User: The target is the UPF0102 protein EV666_103256, from Hyphomicrobiales.

Target sequence: MHGRQRPEHNRHLASGARGNRAETMAAWLLRLKGYRILARRFRAGAGEIDLIAARGDVIAFVEVKARRRRDDAAIAITADKQRRIASAARIWLARHPACADRILRLDAVFIGELSWGGLRDASAWPQHLSDIAPLAL

Starting nanobody: QVQLQESGGGLVQAGGSLRLSCAASGSIFSNLSIGWYRQAPGKLRELVAAINGDGFALYADSVKGRFTISRDNAKNTVYLQMNSLKAEDTAVYYCNAEDERRPGGEQYWGQGTQVTVSS

The structures and binding outcomes here all come from computation, with nothing measured.

What happens in the first step, G35M in the binder's CDR1?

Advisor: It ranks far worse. G35 lies at the edge of contact with the target's W28, and with methionine the model cannot place the binder reliably. There is probably too little room for a long side chain.

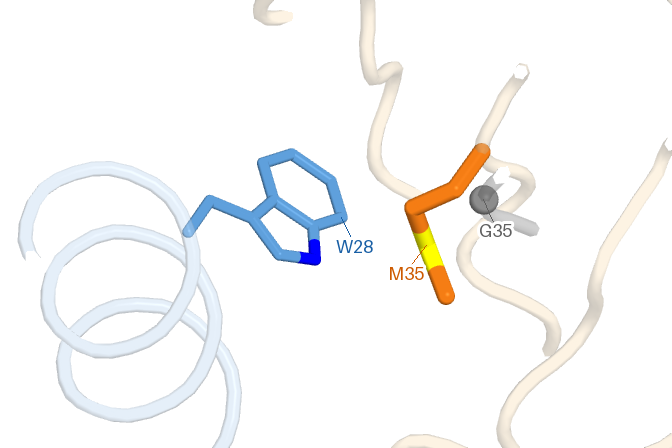
G35M beside target W28, with the old side chain in gray, the new in orange and the target in blue. Only one of the repeated predictions is pictured each time, with dashes for its possible hydrogen bonds; the discussion ignores those that don't recur across predictions.

User: What about P103A in CDR3?

Advisor: This comes out ahead in the prediction and becomes the parent sequence. Proline only grazes the target's N20, E23, R40 and R41, and alanine makes no consistent contact. The contacts don't explain the gain, though removing proline may let the loop relax.

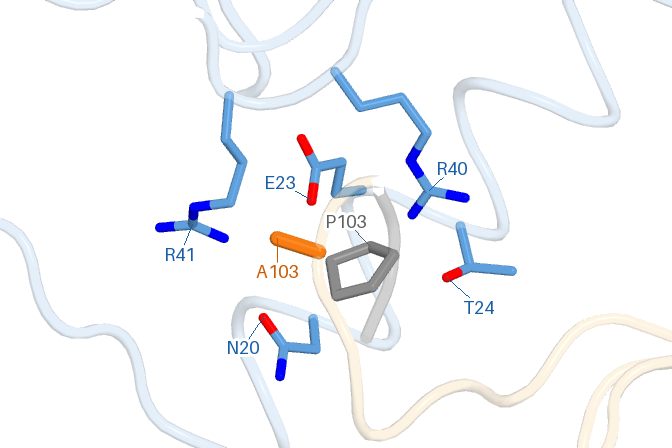
P103A near target N20, E23, R40 and R41.

User: And S30K in CDR1 with Q107P in CDR3?

Advisor: The pair ranks worse. K30 comes just within reach of target R21, while P107 loses a faint contact with target R31. The binder's E100 trades packing against target T24 for a backbone hydrogen bond to N20. Neither replacement can be blamed alone.

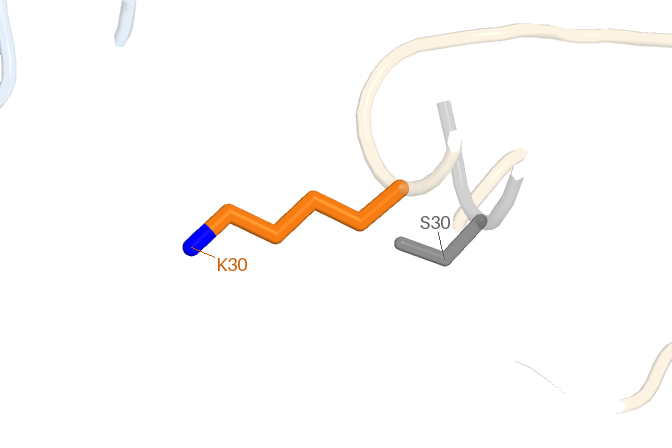
S30K, with no target residue close enough to draw.

User: How does G35N fare with Y59G in CDR2?

Advisor: The design is far less likely to bind, by the model. G35 and Y59 lightly touch the target's W28 and L32, respectively, and the variant has no dependable placement. As with methionine, crowding at position 35 is plausible, but losing the tyrosine may also matter.

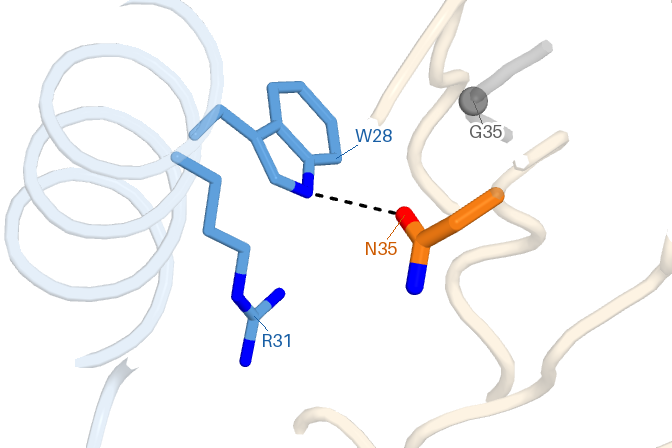
G35N beside target W28 and R31.

User: What do I34P in CDR1 and G53R in CDR2 do?

Advisor: They come out far behind. I34 skims target W28 and G53 has no regular partner, yet the predicted complex becomes uncertain. Proline may distort the strand, or arginine may suit the turn poorly.

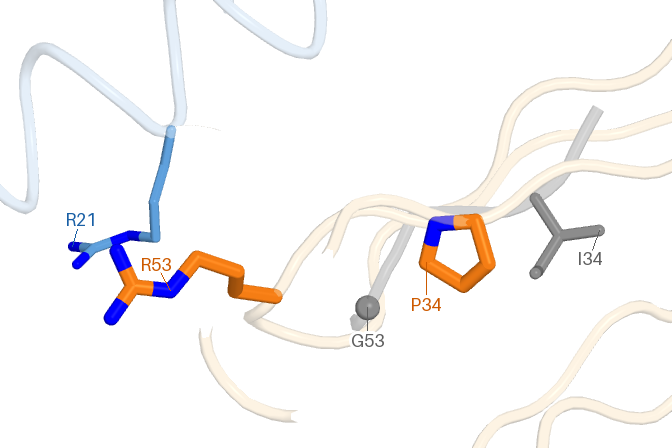
G53R and I34P, shown with target R21.

User: How about S33Y in CDR1?

Advisor: It ranks much worse. Serine rests against the target's W28 and hydrogen-bonds to it, whereas tyrosine leaves no convincing docking arrangement. Its ring is probably too large for that space.

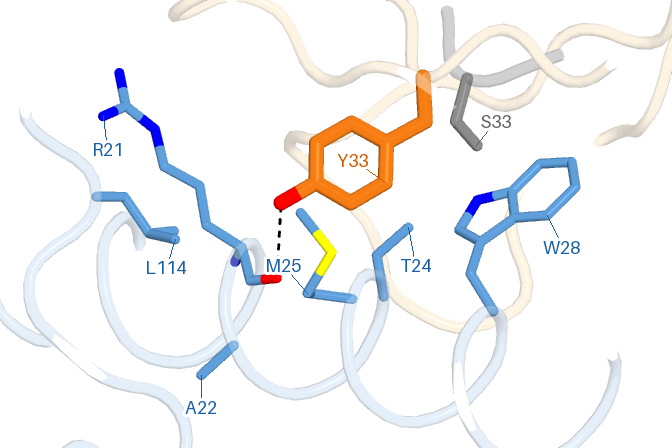
S33Y among target R21, T24, M25 and W28.

User: What about R101E with G105I, both in CDR3?

Advisor: This design is more likely to bind, by the model, and both replacements enter the parent sequence. Neither old residue has a stable contact. Now E101 brushes the target's A17 and N20, and I105 lies along its strand at I37, L38, A39 and R40. Burying isoleucine may help, as may a negative charge near an arginine-rich surface, but this step doesn't separate them.

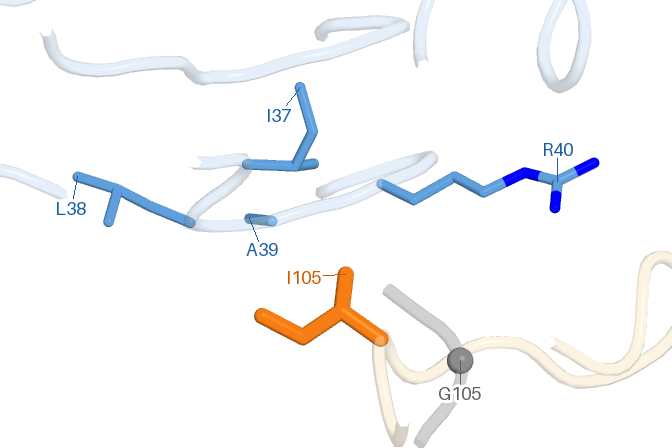
G105I against target I37, L38, A39 and R40, with the old binder laid onto the new pose.

User: And L58D in CDR2 with I105L?

Advisor: That falls far behind the parent sequence. L58 nestles among the target's M25, W28, L29, L32, W125 and P126, of which aspartate keeps only L32. L105 loses hold of the strand, and the binder's K64 leaves target W125. A charge in that hydrophobic patch is probably costly, though both replacements may contribute.

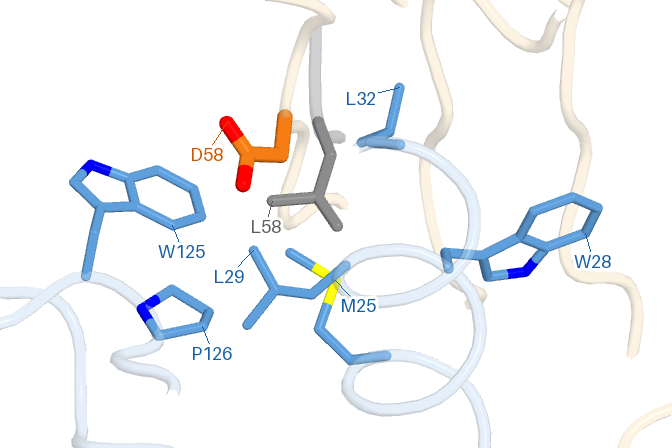
L58D among target M25, W28, L29, L32, W125 and P126.

User: What does I34A do?

Advisor: It ranks worse. Both side chains only graze target W28, but the binder's I105 loses its packing against target R40. The effect may be indirect, through the nanobody's core.

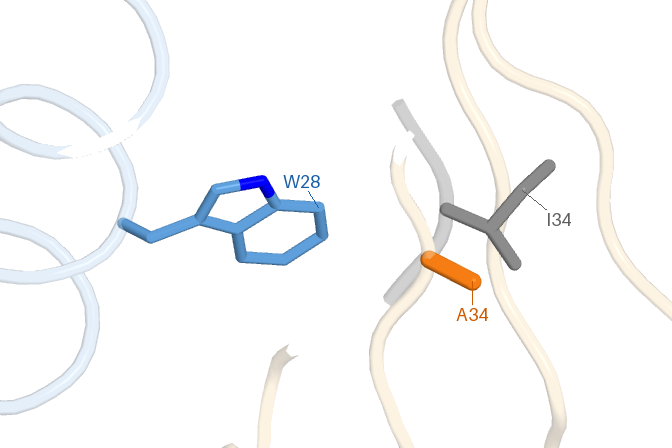
I34A near target W28.

User: How do S33T and I105D fare together?

Advisor: They come out behind. T33 still leans on target W28 but lacks serine's hydrogen bond, while the binder's E98 gains one to that tryptophan. D105 keeps just a trace of contact with target I37. The binder's D54 and K64 also stop packing against target R21 and W125, respectively. Aspartate seems ill suited to replacing a hydrophobic contact, but threonine may share the cost.

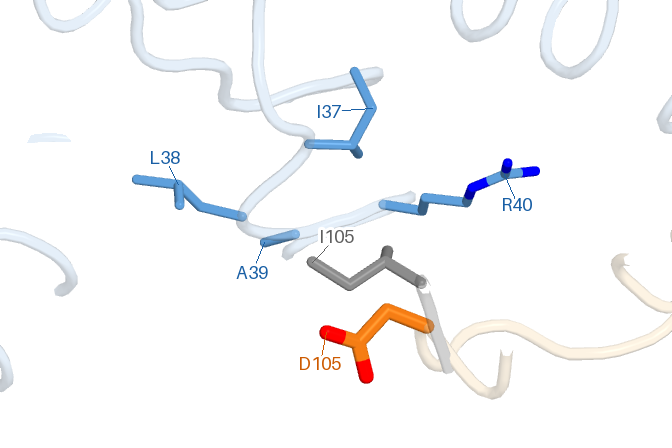
I105D beside target I37, L38, A39 and R40.

User: What about D54E in CDR2?

Advisor: By the model, binding is less likely. Either acid sits against target R21 and forms a salt bridge, but the binder's L58 loses contact with target W125. The longer side chain may nudge CDR2 out of position.

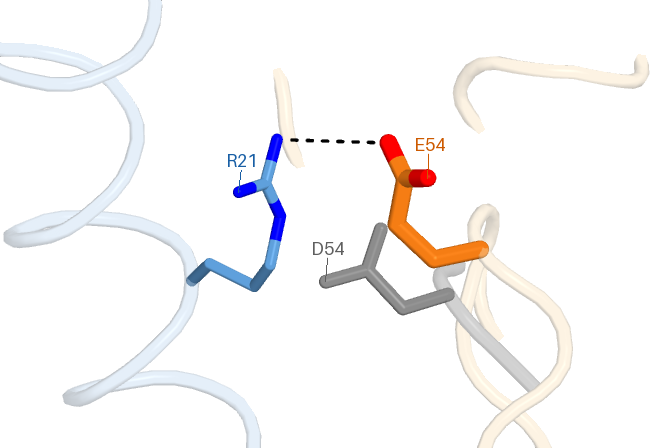
D54E beside target R21.

User: And L58I with E101R?

Advisor: The combination ranks worse. I58 retains the target's M25, W28 and L32 but misses L29, W125 and P126, suggesting that shape matters as well as hydrophobicity. R101 still brushes target N20 but no longer A17, and its positive charge may contribute. The binder's K64 and I105 also lose target W125 and R40, respectively.

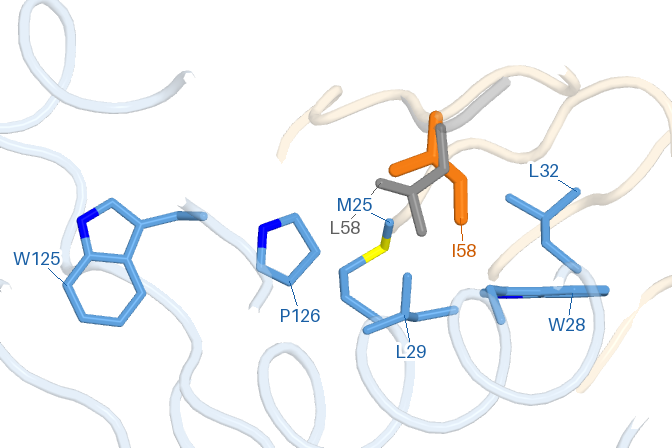
L58I among target M25, W28, L29, L32, W125 and P126.

User: What happens with E98G in CDR3?

Advisor: It comes out far behind in the prediction. Glutamate forms a salt bridge with target R31, and with glycine the binder has no reliable position. That charge pair probably acts as an anchor, although glycine could also loosen the loop.

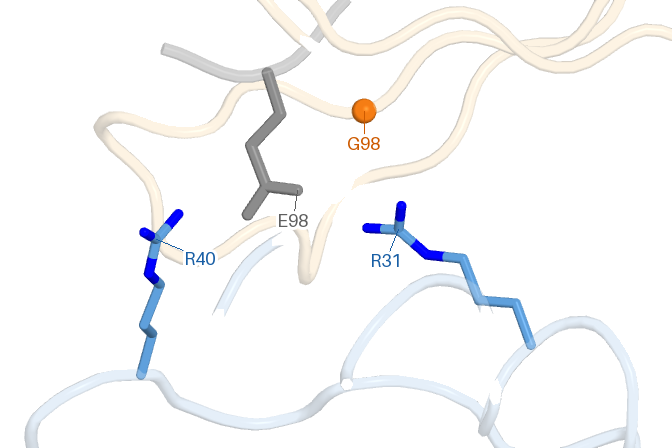
E98G near target R31 and R40.

User: How about S33N with N96H, at the base of CDR3?

Advisor: These rank far worse. S33 hydrogen-bonds to target W28 and N96 just reaches it. After the replacements, the model finds no convincing complex. Either larger side chain could crowd the tryptophan.

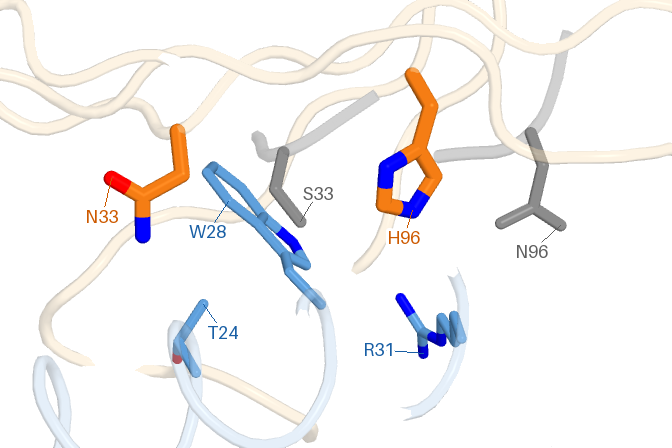
S33N and N96H around target T24, W28 and R31.

User: And E98G together with E100D?

Advisor: The design is much less likely to bind, by the model. In the parent sequence, E98 pairs with target R31, while E100 lies against the target's R21 and T24 and forms a salt bridge with R21. The variant cannot be placed with confidence. E98G does that alone, so the effect of E100D is unclear.

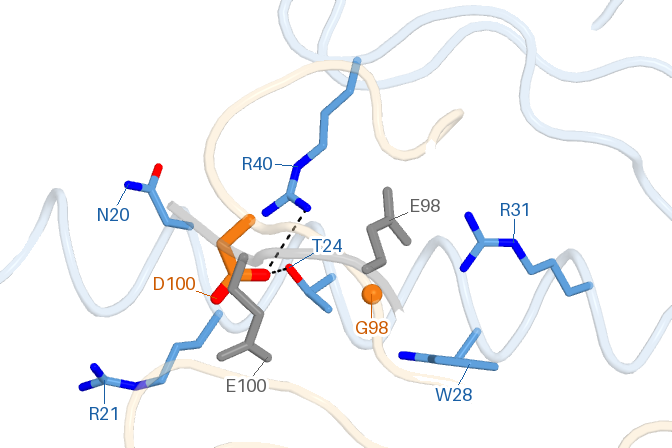
E100D and E98G with target R21, T24, R31 and R40.

User: What does S33R do?

Advisor: It ranks far worse. Serine's snug, hydrogen-bonded fit against target W28 gives way to an uncertain complex. As with tyrosine, bulk is the likely cause, perhaps compounded by repulsion from the target's arginines.

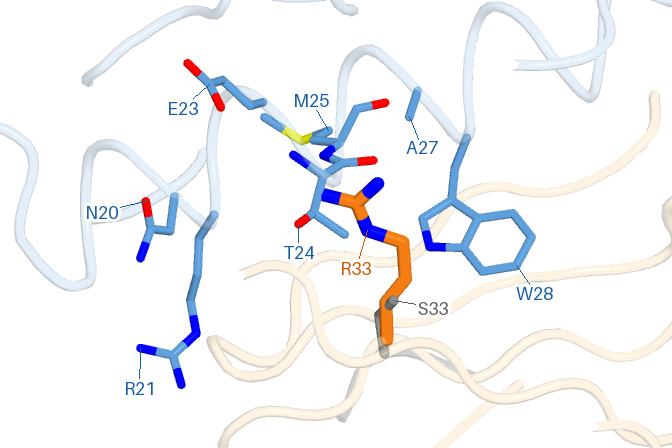
S33R near target R21, T24, M25 and W28, with the variant laid onto the earlier design's pose.

User: What about N52T in CDR2 with G104D in CDR3?

Advisor: The pair comes out ahead and joins the parent sequence. Position 52 shifts its light contacts from the target's R21 and T24 to T24 and M25. G104 has no lasting contact, whereas D104 makes a backbone hydrogen bond to target R40, as the binder's R102 now does too. The binder's F56 gains packing against target W125, while its L58, K64 and I105 lose target L29, W125 and R40, respectively. The hydrogen bonds may outweigh those losses, but neither replacement is tested alone.

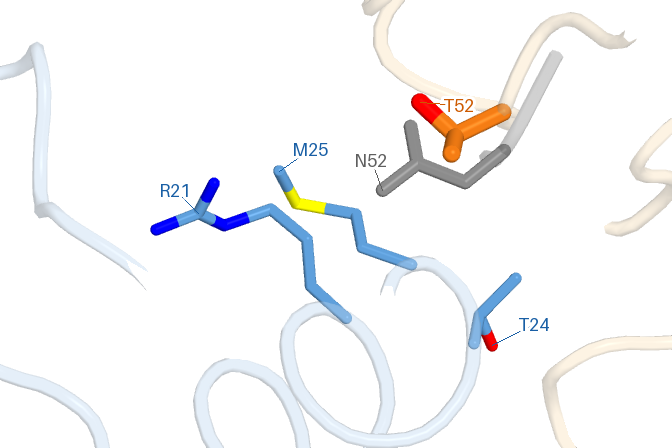
N52T near target R21, T24 and M25.

User: How does I34A fare in this parent sequence?

Advisor: It ranks about level and is not carried forward. Either residue again only skims target W28. The binder's I105 regains target R40 but loses L38, and its F56 loses target P126. Since the same replacement ranks worse in the earlier step, its cost seems to depend on the surrounding sequence.

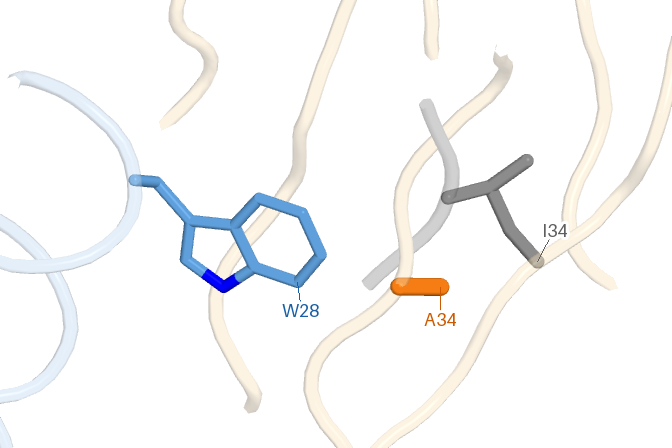
I34A beside target W28.

User: Which design is best overall?

Advisor: The one carrying N52T, R101E, P103A, G104D and G105I. It ranks far better than the start, and its predicted interface is moderately confident.

Final sequence: QVQLQESGGGLVQAGGSLRLSCAASGSIFSNLSIGWYRQAPGKLRELVAAITGDGFALYADSVKGRFTISRDNAKNTVYLQMNSLKAEDTAVYYCNAEDEERADIEQYWGQGTQVTVSS

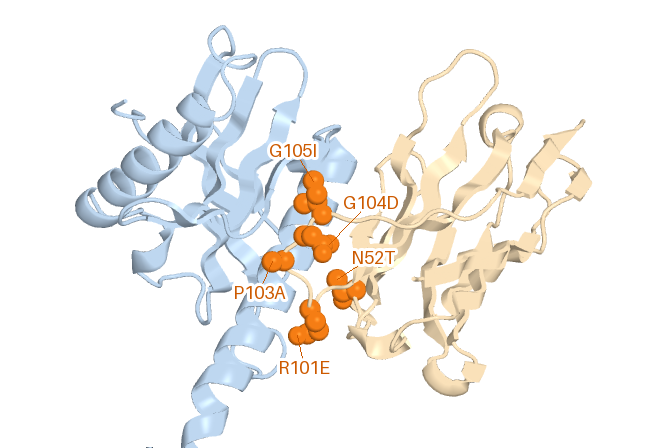
The whole final complex, with the target pale blue, the binder pale orange and side chains that differ from the start as orange spheres.

User: What does this target want from a binder?

Advisor: The predictions favor a close fit around the target's helical W28, supplied by the binder's S33, A50 and L58 and its framework residues Y37 and L47. They favor a small hydrogen-bonding serine at 33 and glycine at 35. Leucine at 58 and an aromatic F56 cover the hydrophobic surface that extends to the target's M25, L114, W125 and P126.

Around that center, acidic side chains suit the target's arginines: the binder's E98 forms salt bridges with target R31 and R40, and its short D54 rests against target R21. In CDR3, the favored arrangement has isoleucine at 105 along the target's I37 to A39, alanine at 103 against target R41, and backbone hydrogen bonds from R102 and D104 to target R40.

The predictions argue against bulk at binder positions 33 and 35, removing E98 and lengthening D54. On the weaker evidence of paired replacements, they also disfavor aspartate at 58 or 105, and even exchanging leucine and isoleucine at either position.